# Designing a minibinder for a Deinococcus 4'-phosphopantetheinyl transferase domain protein

The target is the 4'-phosphopantetheinyl transferase N-terminal domain-containing protein from Deinococcus.

Target sequence: MTSHPAQPGAADLDAALHDLRRHLRGWPVSSAICLSRQPSDLPDVPPPFPLPAHAPTHRHHDWHAGRRCAAHALHLLGHPDALLPLPRTPGGAPDWPAGTHGSLSHAGGLTVAAAARAPQRVGLDLEPLTGPAPDARRWRHVLTESAFKALWPLRPDPLDPTHFHAPPPPDPARTQGVADVHVLGWPGPLQVRWAHTHGFLLALTLLPAPPEAP

Starting binder sequence: MKATILNEDYFRIEYGGKYYFLAYEPDSPEDKPKWYPLPGPDGVLPPLEDIEKAVKKVLPNAEVIDKN

Predicted starting complex, target first:
């Protein structure tokens, strides 16, 4: 045996991608996830325009992958028939098609998108971990951002992220679940689906929440 | 434009009579903290260059990044 094992980051990314994709497929949302870098196992969708040449390499990768994932998520939703690059609003956010709502997230070389038909809204967050399970700060951050991104269209001013209260992190042995995030001024908790695997934490909020399967 | 630290995870930006929020990037180096905008009112954000200028008045080593 004359070779070293692959660098932990590269092997971890492929494993993380496959496990996170499995979790997403079990959640009631149209979604796509891919490596931010090429090559990807998703058919390519070029972005609507290039970023400035001076932007960092990881930004170019995330930009391209974000539009690829968004296009695939929308295609699974039935919109449109062909994979089309998602444009940008004047404010720089993804310009989701009329009658839809979506969310994008990039972290650690992975990119994920989810989309839903109105009136349902979606908030995603994906973050790398520093250990085998989420620390309290990353846990609060990921759950809060997921919930915030789903709720903000209902309460555009002033929606304050410090008014979001996540429960404590779960037992480290739990790798998936649903957490109740309470928001000041909102009549009930937001249910945030979560999973962690291979050094990533992923969260998804859907509003209104889908009915539980009896 | 005015930037205010709310806690270790969030900045508030006051601009044009509206509030906008930045979140701390958890994968940031400790000596180069990165912040990114959360969705703003009506899907609109102030120019990121102006936001970064305001943030640097409070935290000179901070950087504002775009995650679209």
């Amino acid at each position: 045996m004359t070779s070293h094992p692959a660098q932990p980051g590269a092997a971890d990314l492929d494993a993380a991608l496959h496990d996170l994709r499995r979790h997403l497929r079990g959640w009631p949302v149209s979604s796509a996830i891919c490596l931010s870098r090429q090559p990807s196992d998703l058919p390519d969708v070029p972005p609507p325009f290039p970023l400035p040449a001076h932007a960092p390499t990881h930004r170019h990768h995330d930009w391209h992958a974000g539009r690829r994932c968004a296009a695939h998520a929308l295609h699974l939703l039935g919109h449109p028939d062909a994979l089309l690059p998602l444009p940008r609003t004047p404010g720089g956010a993804p310009d989701w098609p009329a009658g839809t709502h979506g969310s994008l997230s990039h972290a650690g070389g992975l990119t994920v998108a989810a989309a839903a038909r109105a009136p349902q809204r979606v908030g995603l967050d994906l973050e790398p971990l520093t250990g085998p399970a989420p620390d309290a700060r990353r846990w609060r951050h990921v759950l809060t951002e997921s919930a915030f991104k789903a709720l903000w269209p209902l309460r555009p001013d002033p929606l304050d992220p410090t008014h979001f209260h996540a429960p404590p992190p779960p037992d480290p042995a739990r790798t998936q679940g649903v957490a109740d995030v309470h928001v000041l001024g909102w009549p009930g908790p937001l249910q945030v689906r979560w999973a962690h695997t291979h050094g990533f934490l992923l969260a998804l909020t859907l509003l209104p929440a889908p009915p539980e399967a009896p | 434009m005015k930037a205010t630290i709310l806690n270790e995870d969030y900045f508030r930006i006051e601009y044009g009579g509206k509030y906008y929020f930045l979140a701390y990037e958890p994968d940031s180096p400790e000596d180069k903290p990165k912040w990114y905008p959360l969705p703003g009112p009506d899907g609109v954000l102030p120019p990121l260059e102006d936001i970064e200028k305001a943030v640097k008045k409070v935290l000179p080593n901070a950087e504002v990044i775009d995650k679209n």

All structures and outcomes described here are computed predictions that no measurement has verified.

## Design 1

Suppose the binder carries the swap proline 39 to aspartate. Does it become a poorer binder of the target?

Prediction: Yes, a poorer one. In its loop, the binder's Pro39 rests against the target's Phe148, Lys149 and Trp152. Aspartate trades that packing for a backbone hydrogen bond to Trp152. A small, charged side chain probably suits this largely aromatic patch poorly. The starting binder remains the parent sequence, on which the next swaps are made.

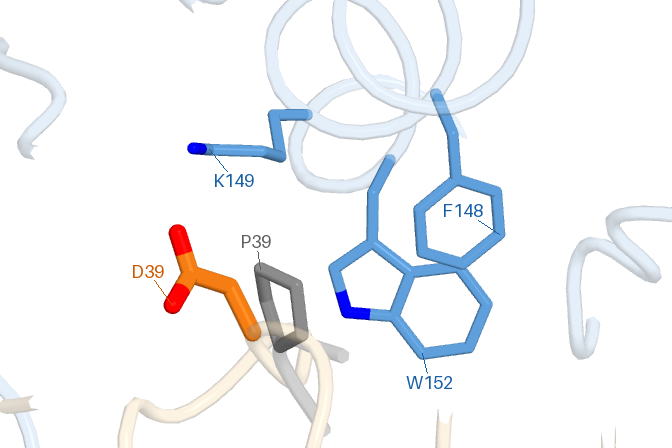
Proline 39 to aspartate, with the old side chain in gray, the new one in orange, and target Phe148, Lys149 and Trp152 in blue. Dashes in these pictures mark polar contacts in a single prediction; the text follows the consensus of the predictions, so the two can differ.

## Design 2

If aspartate 9 to asparagine, tyrosine 19 to phenylalanine and asparagine 68 to threonine go into the binder, is the complex more or less stable?

Prediction: Less stable. Binder position 9 exchanges its salt bridge with target Arg137 for a hydrogen bond. The binder's Phe19 settles against target Pro158, and its last residue moves from target Pro94 to Gly92 and Ala93. The lost charge pair may outweigh the new contacts, though no swap is tested alone. None is kept.

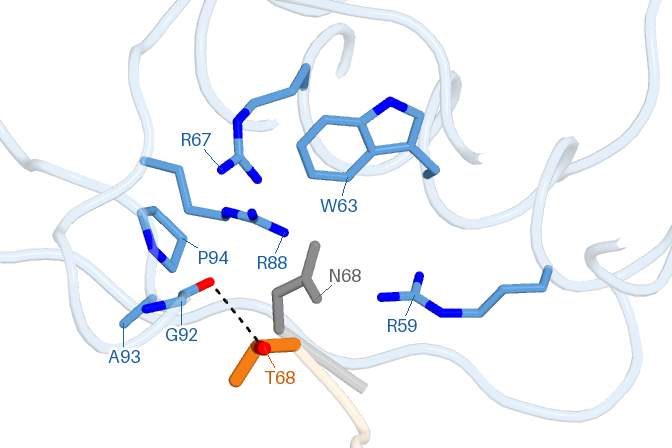
Asparagine 68 to threonine, with target residues including Gly92, Ala93 and Pro94.

## Design 3

What happens to binding in the variant with asparagine 7 to glutamine, leucine 38 to phenylalanine and asparagine 68 to methionine?

Prediction: It likely drops sharply. The binder's Gln7 and Phe38 add packing with target Thr162 and Thr144, respectively, but Met68 leaves target Pro94 and only grazes Arg59. Binder Glu8 also loses its salt bridges to target Arg137 and Arg140, which may cost more than the packing repays. The parent sequence stands.

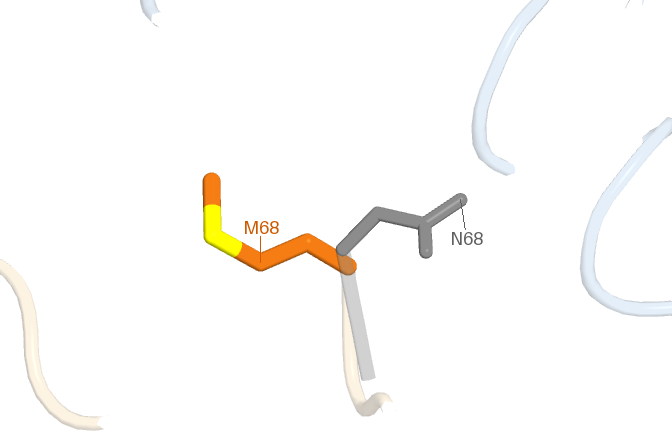
Asparagine 68 to methionine, with the old binder laid onto the new pose and no target residue near enough to draw.

## Design 4

Is there any binding benefit from proline 39 to tyrosine?

Prediction: Yes, a benefit is expected. Tyrosine gives up the target's Phe148 but keeps Lys149 and Trp152, reaches Ala93, and makes a backbone hydrogen bond to Trp152. Further along the binder loop, the Gly40 backbone also bonds to target Trp152, while Gly43 and Leu45 engage target Gly91.

Unlike aspartate, the large ring seems able to span the gap between the target's helix and a nearby target loop. This design becomes the parent sequence.

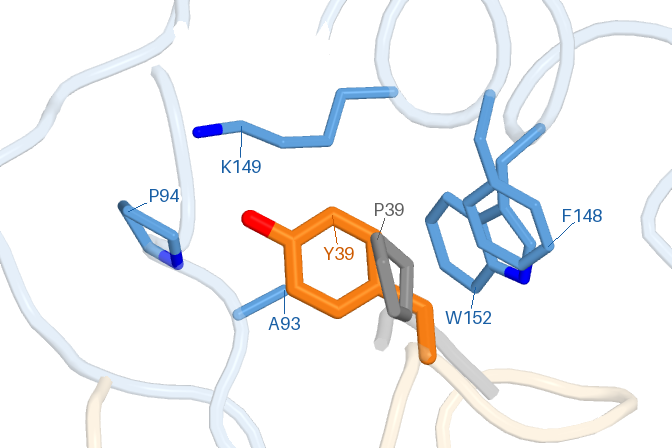
Proline 39 to tyrosine, with target Ala93, Pro94, Phe148, Lys149 and Trp152.

## Design 5

Is the joint effect of phenylalanine 21 to tyrosine, leucine 38 to threonine and asparagine 68 to arginine on affinity positive, negative, or null?

Prediction: Strongly negative. The binder's Tyr21 hydrogen bonds to the backbone of target Leu159, and its Thr38 to target Glu145. However, the pose shifts, position 38 loses target Pro161, and binder Tyr36 lets go of Glu145. The new Arg68 also sits near the like charge of target Arg88. Added hydrogen bonds apparently cannot offset these disruptions, and the swaps are dropped.

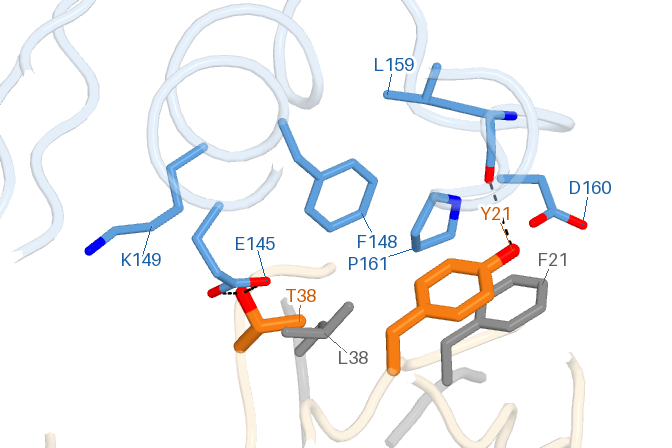
Phenylalanine 21 to tyrosine and leucine 38 to threonine, with target residues including Glu145, Phe148, Leu159 and Pro161.

## Design 6

What verdict would you give tyrosine 10 to phenylalanine for binding the target?

Prediction: Unfavourable; modelled binding goes down. On the binder's second strand, either ring lies against the target's Pro161 and Thr162. Only a hydroxyl is removed, and the contacts do not explain why it matters. The parent sequence keeps Tyr10.

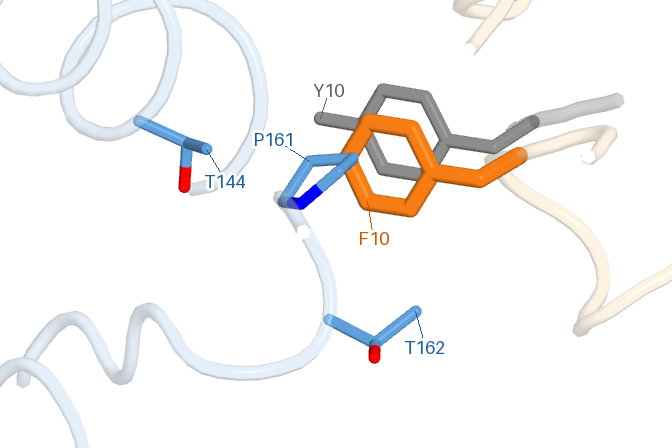
Tyrosine 10 to phenylalanine, with target Thr144, Pro161 and Thr162.

## Design 7

Suppose asparagine 7 to aspartate, leucine 38 to phenylalanine and lysine 67 to arginine are present. Is this a poorer binder?

Prediction: Yes, a much poorer one. The binder's Asp7 gains a salt bridge with target Arg140 while its neighbour Glu8 loses one, and its Arg67 preserves the pairing with target Glu127. Binder Phe38 adds contact with target Glu145, and the pose shifts. Both designs with Phe38 so far fare badly, suggesting that the ring is too bulky, although other swaps accompany it each time. The parent sequence is unchanged.

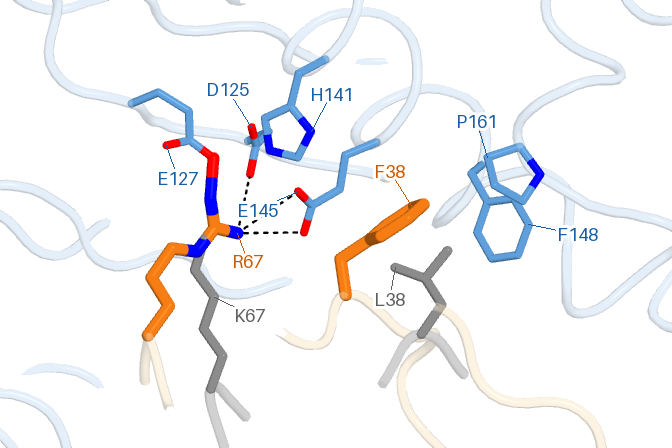
Leucine 38 to phenylalanine and lysine 67 to arginine, with target residues including Glu127, Glu145, Phe148 and Pro161.

## Design 8

If leucine 6 to lysine, tyrosine 10 to asparagine and proline 41 to tyrosine enter the binder, is the complex more or less stable?

Prediction: Far less stable. In the parent sequence, Leu6 and Tyr10 sit on adjacent strands and together cover target Pro161 and Thr162, while Pro41 just brushes target Asp157. The variant cannot be placed reliably on the target, so its contacts are unknown. Losing nonpolar packing from the strands is one plausible cause. Nothing carries forward.

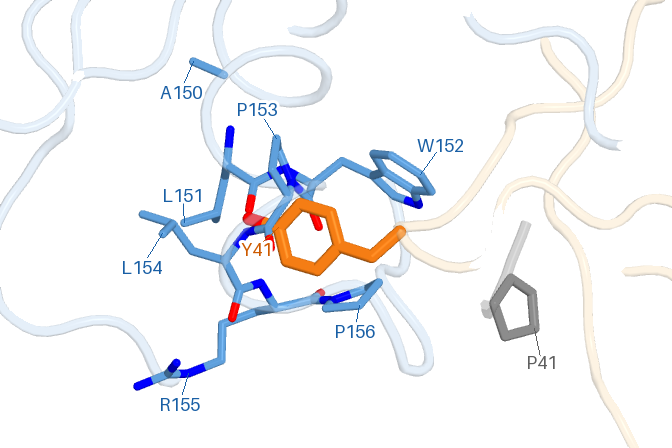
Proline 41 to tyrosine, with the variant laid onto the earlier design's pose near target Trp152, Pro153 and Arg155.

## Design 9

What happens to binding with phenylalanine 21 to arginine, glutamate 25 to glutamine and tyrosine 39 to phenylalanine?

Prediction: It likely falls a long way. On the binder's third strand, Phe21 lies across target Leu159, Asp160 and Pro161. Arginine keeps only the Pro161 packing, though it bonds to the Leu159 backbone. Binder Phe39 slips off target Lys149 and Trp152 toward Gly91 and Gly92. Binder Gln25 replaces a charge repulsion with a hydrogen bond to target Glu127, but the lost packing probably matters more. All three swaps are discarded.

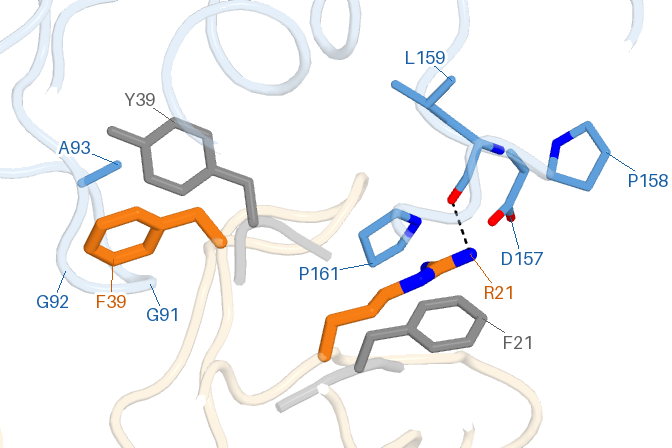
Tyrosine 39 to phenylalanine and phenylalanine 21 to arginine, with target residues including Gly91, Ala93, Leu159 and Pro161.

## Design 10

Does any binding benefit come from glutamate 8 to leucine, glycine 43 to glutamate and lysine 67 to isoleucine?

Prediction: None. The set is a large computed liability. The swaps at binder loop positions 8 and 67 remove salt bridges to target Arg140 and Glu127, respectively. Position 43 leaves the backbone of target Gly91 for Trp152, and the pose shifts. These lost links may help hold the binder in place. The parent sequence stays.

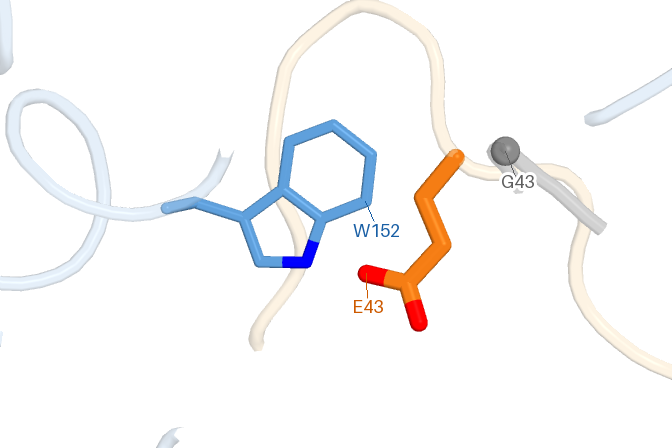
Glycine 43 to glutamate, with target Trp152.

## Design 11

Do leucine 6 to arginine, aspartate 66 to threonine and asparagine 68 to serine have a positive, negative, or null effect on affinity?

Prediction: Negative, by a wide margin. Binder Arg6 gains a salt bridge with target Asp160, but the binder's tail loosens. Its Asp66 pairs with target Arg59 and Arg88, whereas threonine finds no lasting partner, and its Ser68 only skims target Ser105 and His106. Removing an acid beside those arginines is a likely contributor. The swaps are not retained.

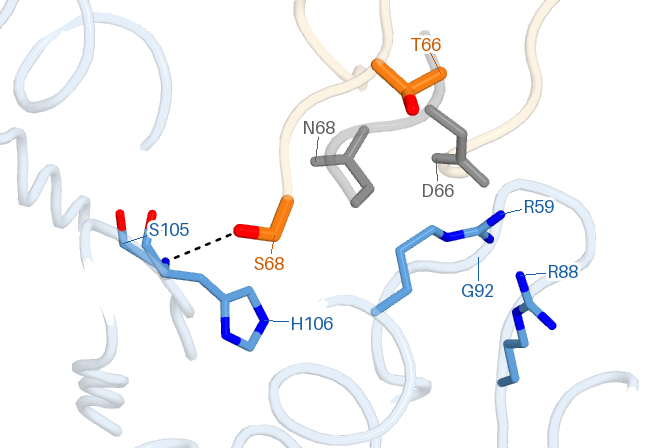
Asparagine 68 to serine and aspartate 66 to threonine, with target Arg59, Arg88, Gly92, Ser105 and His106.

## Design 12

What is your verdict on aspartate 9 to glutamine for binding the target?

Prediction: Unfavourable; binding is expected to weaken. The binder's Asp9 forms salt bridges with target Arg137 and Arg140. Glutamine still touches Arg137 and bonds to its backbone, but offers no charge. This lone swap supports the hint from Design 2 that a neutral amide cannot replace the acid. The parent sequence keeps Asp9.

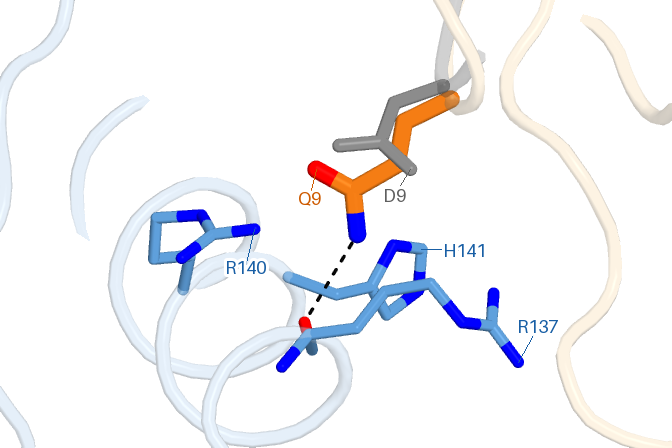
Aspartate 9 to glutamine, with target Arg137, Arg140 and His141.

## Design 13

Suppose the binder has glycine 40 to serine, proline 41 to lysine and asparagine 68 to aspartate. Does it become a poorer binder?

Prediction: No, a better one. Binder Ser40 hydrogen bonds to target Asp157 and takes over from binder Gly43 in bonding to the backbone of target Gly91. Where proline hardly reaches the target, Lys41 lies along the target's Trp152, Pro153 and Asp157 and bonds to the backbones of Pro153 and Arg155.

At the binder's tail, Asp68 meets target Trp63 and forms salt bridges with Arg67 and Arg88. Either the closer loop fit or the charge matching could drive the gain. All three swaps join Tyr39 in the new parent sequence.

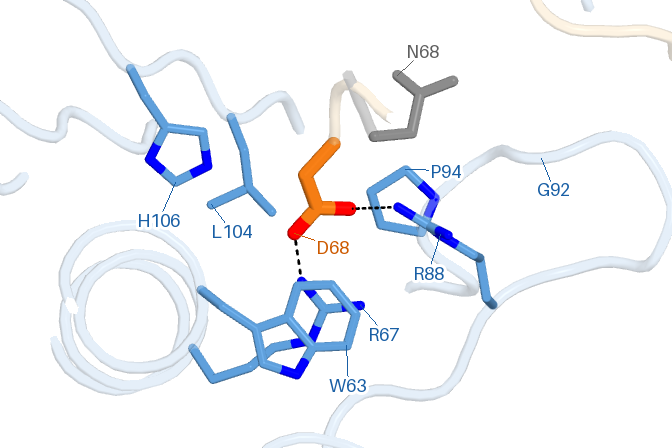
Asparagine 68 to aspartate, with target residues including Trp63, Arg67 and Arg88.

## Design 14

If tyrosine 39 to phenylalanine, valine 44 to threonine and leucine 45 to isoleucine go in, is the complex more or less stable?

Prediction: About equally stable. Binder Phe39 keeps the tyrosine's partners except target Pro94, and positions 44 and 45 hold their contacts with target Pro90 and Gly91. In this setting the ring at 39 seems to matter more than its hydroxyl. With no clear gain, the parent sequence stands.

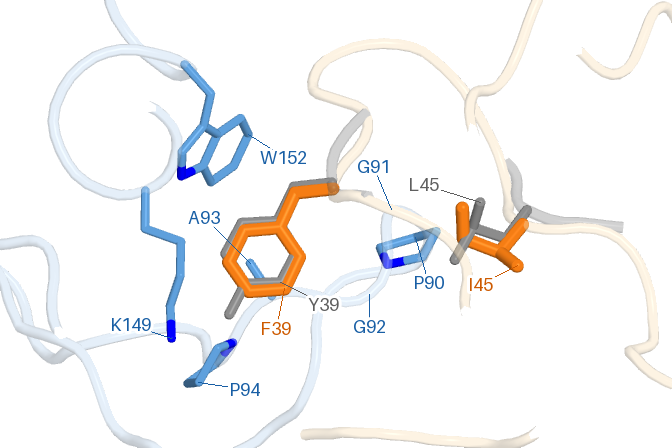
Tyrosine 39 to phenylalanine and leucine 45 to isoleucine, with target residues including Pro90, Gly91, Lys149 and Trp152.

## Design 15

What happens to binding in the aspartate 68 to leucine variant?

Prediction: It likely stays put. The binder's last residue gives up its salt bridges to target Arg67 and Arg88, but stays on Trp63 and adds Leu51 and Arg59. Nonpolar packing appears to compensate, so an acid is not the only option here. The parent sequence retains Asp68.

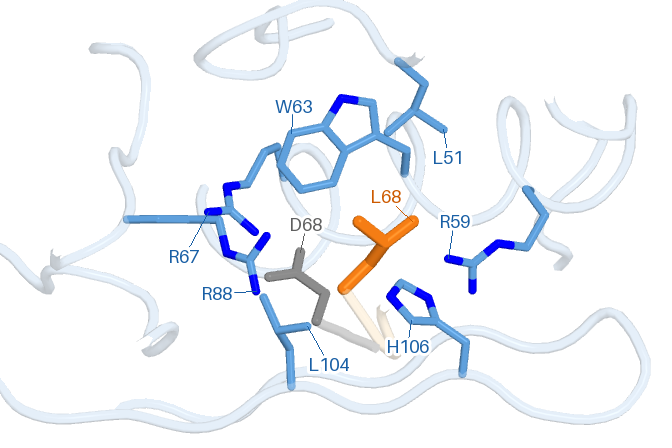
Aspartate 68 to leucine, with target residues including Leu51, Arg59, Trp63, Arg67 and Arg88.

## Design 16

Is there any binding benefit from tyrosine 19 to methionine?

Prediction: No benefit, no harm. From the binder's third strand, either side chain leans on target Pro158, suggesting that a flexible nonpolar chain serves as well as a ring. Tyr19 stays.

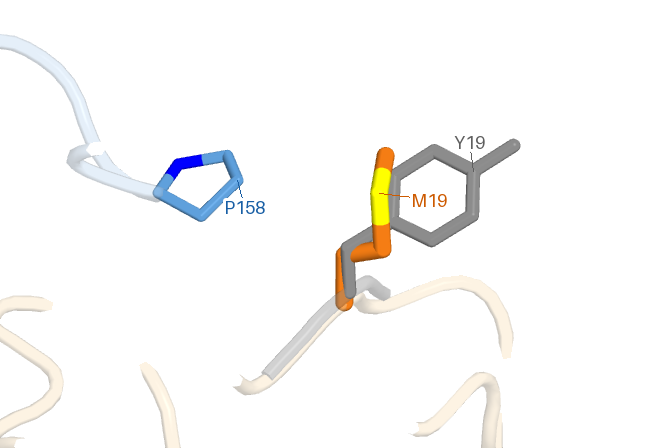
Tyrosine 19 to methionine, with target Pro158.

## Design 17

Is the effect of tyrosine 39 to phenylalanine, lysine 41 to arginine and aspartate 68 to arginine on affinity positive, negative, or null?

Prediction: Negative. Binder Phe39 preserves the ring's contacts, but Arg41 loses the lysine's hydrogen bonds to target Pro153, Arg155 and Asp157. Binder Arg68 replaces salt bridges with a like charge near target Arg88, and the binder loop loses its backbone bonds to target Pro90 and Gly91. Since Design 14 tolerates Phe39, the new arginines are the likelier causes. The swaps are dropped.

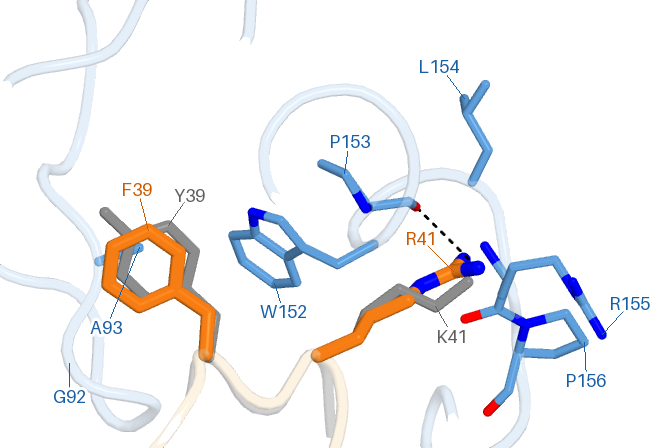
Tyrosine 39 to phenylalanine and lysine 41 to arginine, with target residues including Ala93, Trp152, Pro153 and Arg155.

## What this target wants from a binder

Design 13 is the best overall and is predicted to bind far better than the start. It carries proline 39 to tyrosine, glycine 40 to serine, proline 41 to lysine and asparagine 68 to aspartate.

Final binder sequence: MKATILNEDYFRIEYGGKYYFLAYEPDSPEDKPKWYPLYSKDGVLPPLEDIEKAVKKVLPNAEVIDKD

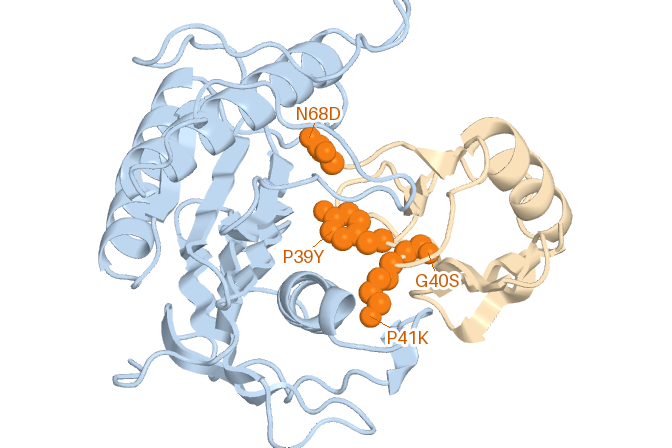
The whole final complex, with the target in pale blue, the binder in pale orange and side chains that differ from the start as orange spheres.

The predictions favour a binder loop that links the target's Lys149 and Trp152 to its Pro90 to Pro94 stretch. An aromatic ring suits binder position 39, and Ser40 and Lys41, introduced together with Asp68, add hydrogen bonds beside it.

They also favour matching the target's charges. Binder acids at 8 and 9 face target Arg137 and Arg140, binder Asp66 faces target Arg88, and binder Lys67 faces target Glu127. Of these, only position 9 is tested alone. Binder position 68 accepts aspartate or leucine, and 19 accepts tyrosine or methionine.

The modelled interface also rests on binder Leu6, Tyr10, Phe21 and Leu38, which supply leucine and aromatic packing around target Pro161 and Thr162. The binder's Pro26 and Tyr36 both contact target His141 but are never varied.

The predictions argue against aspartate at binder position 39, a neutral amide at 9 and removing the hydroxyl at 10. Less certainly, because the swaps come in groups, they discourage arginine at 41 or 68, phenylalanine or threonine at 38, more polar residues at 6, 10 or 21, and removing the charges at 8, 66 or 67.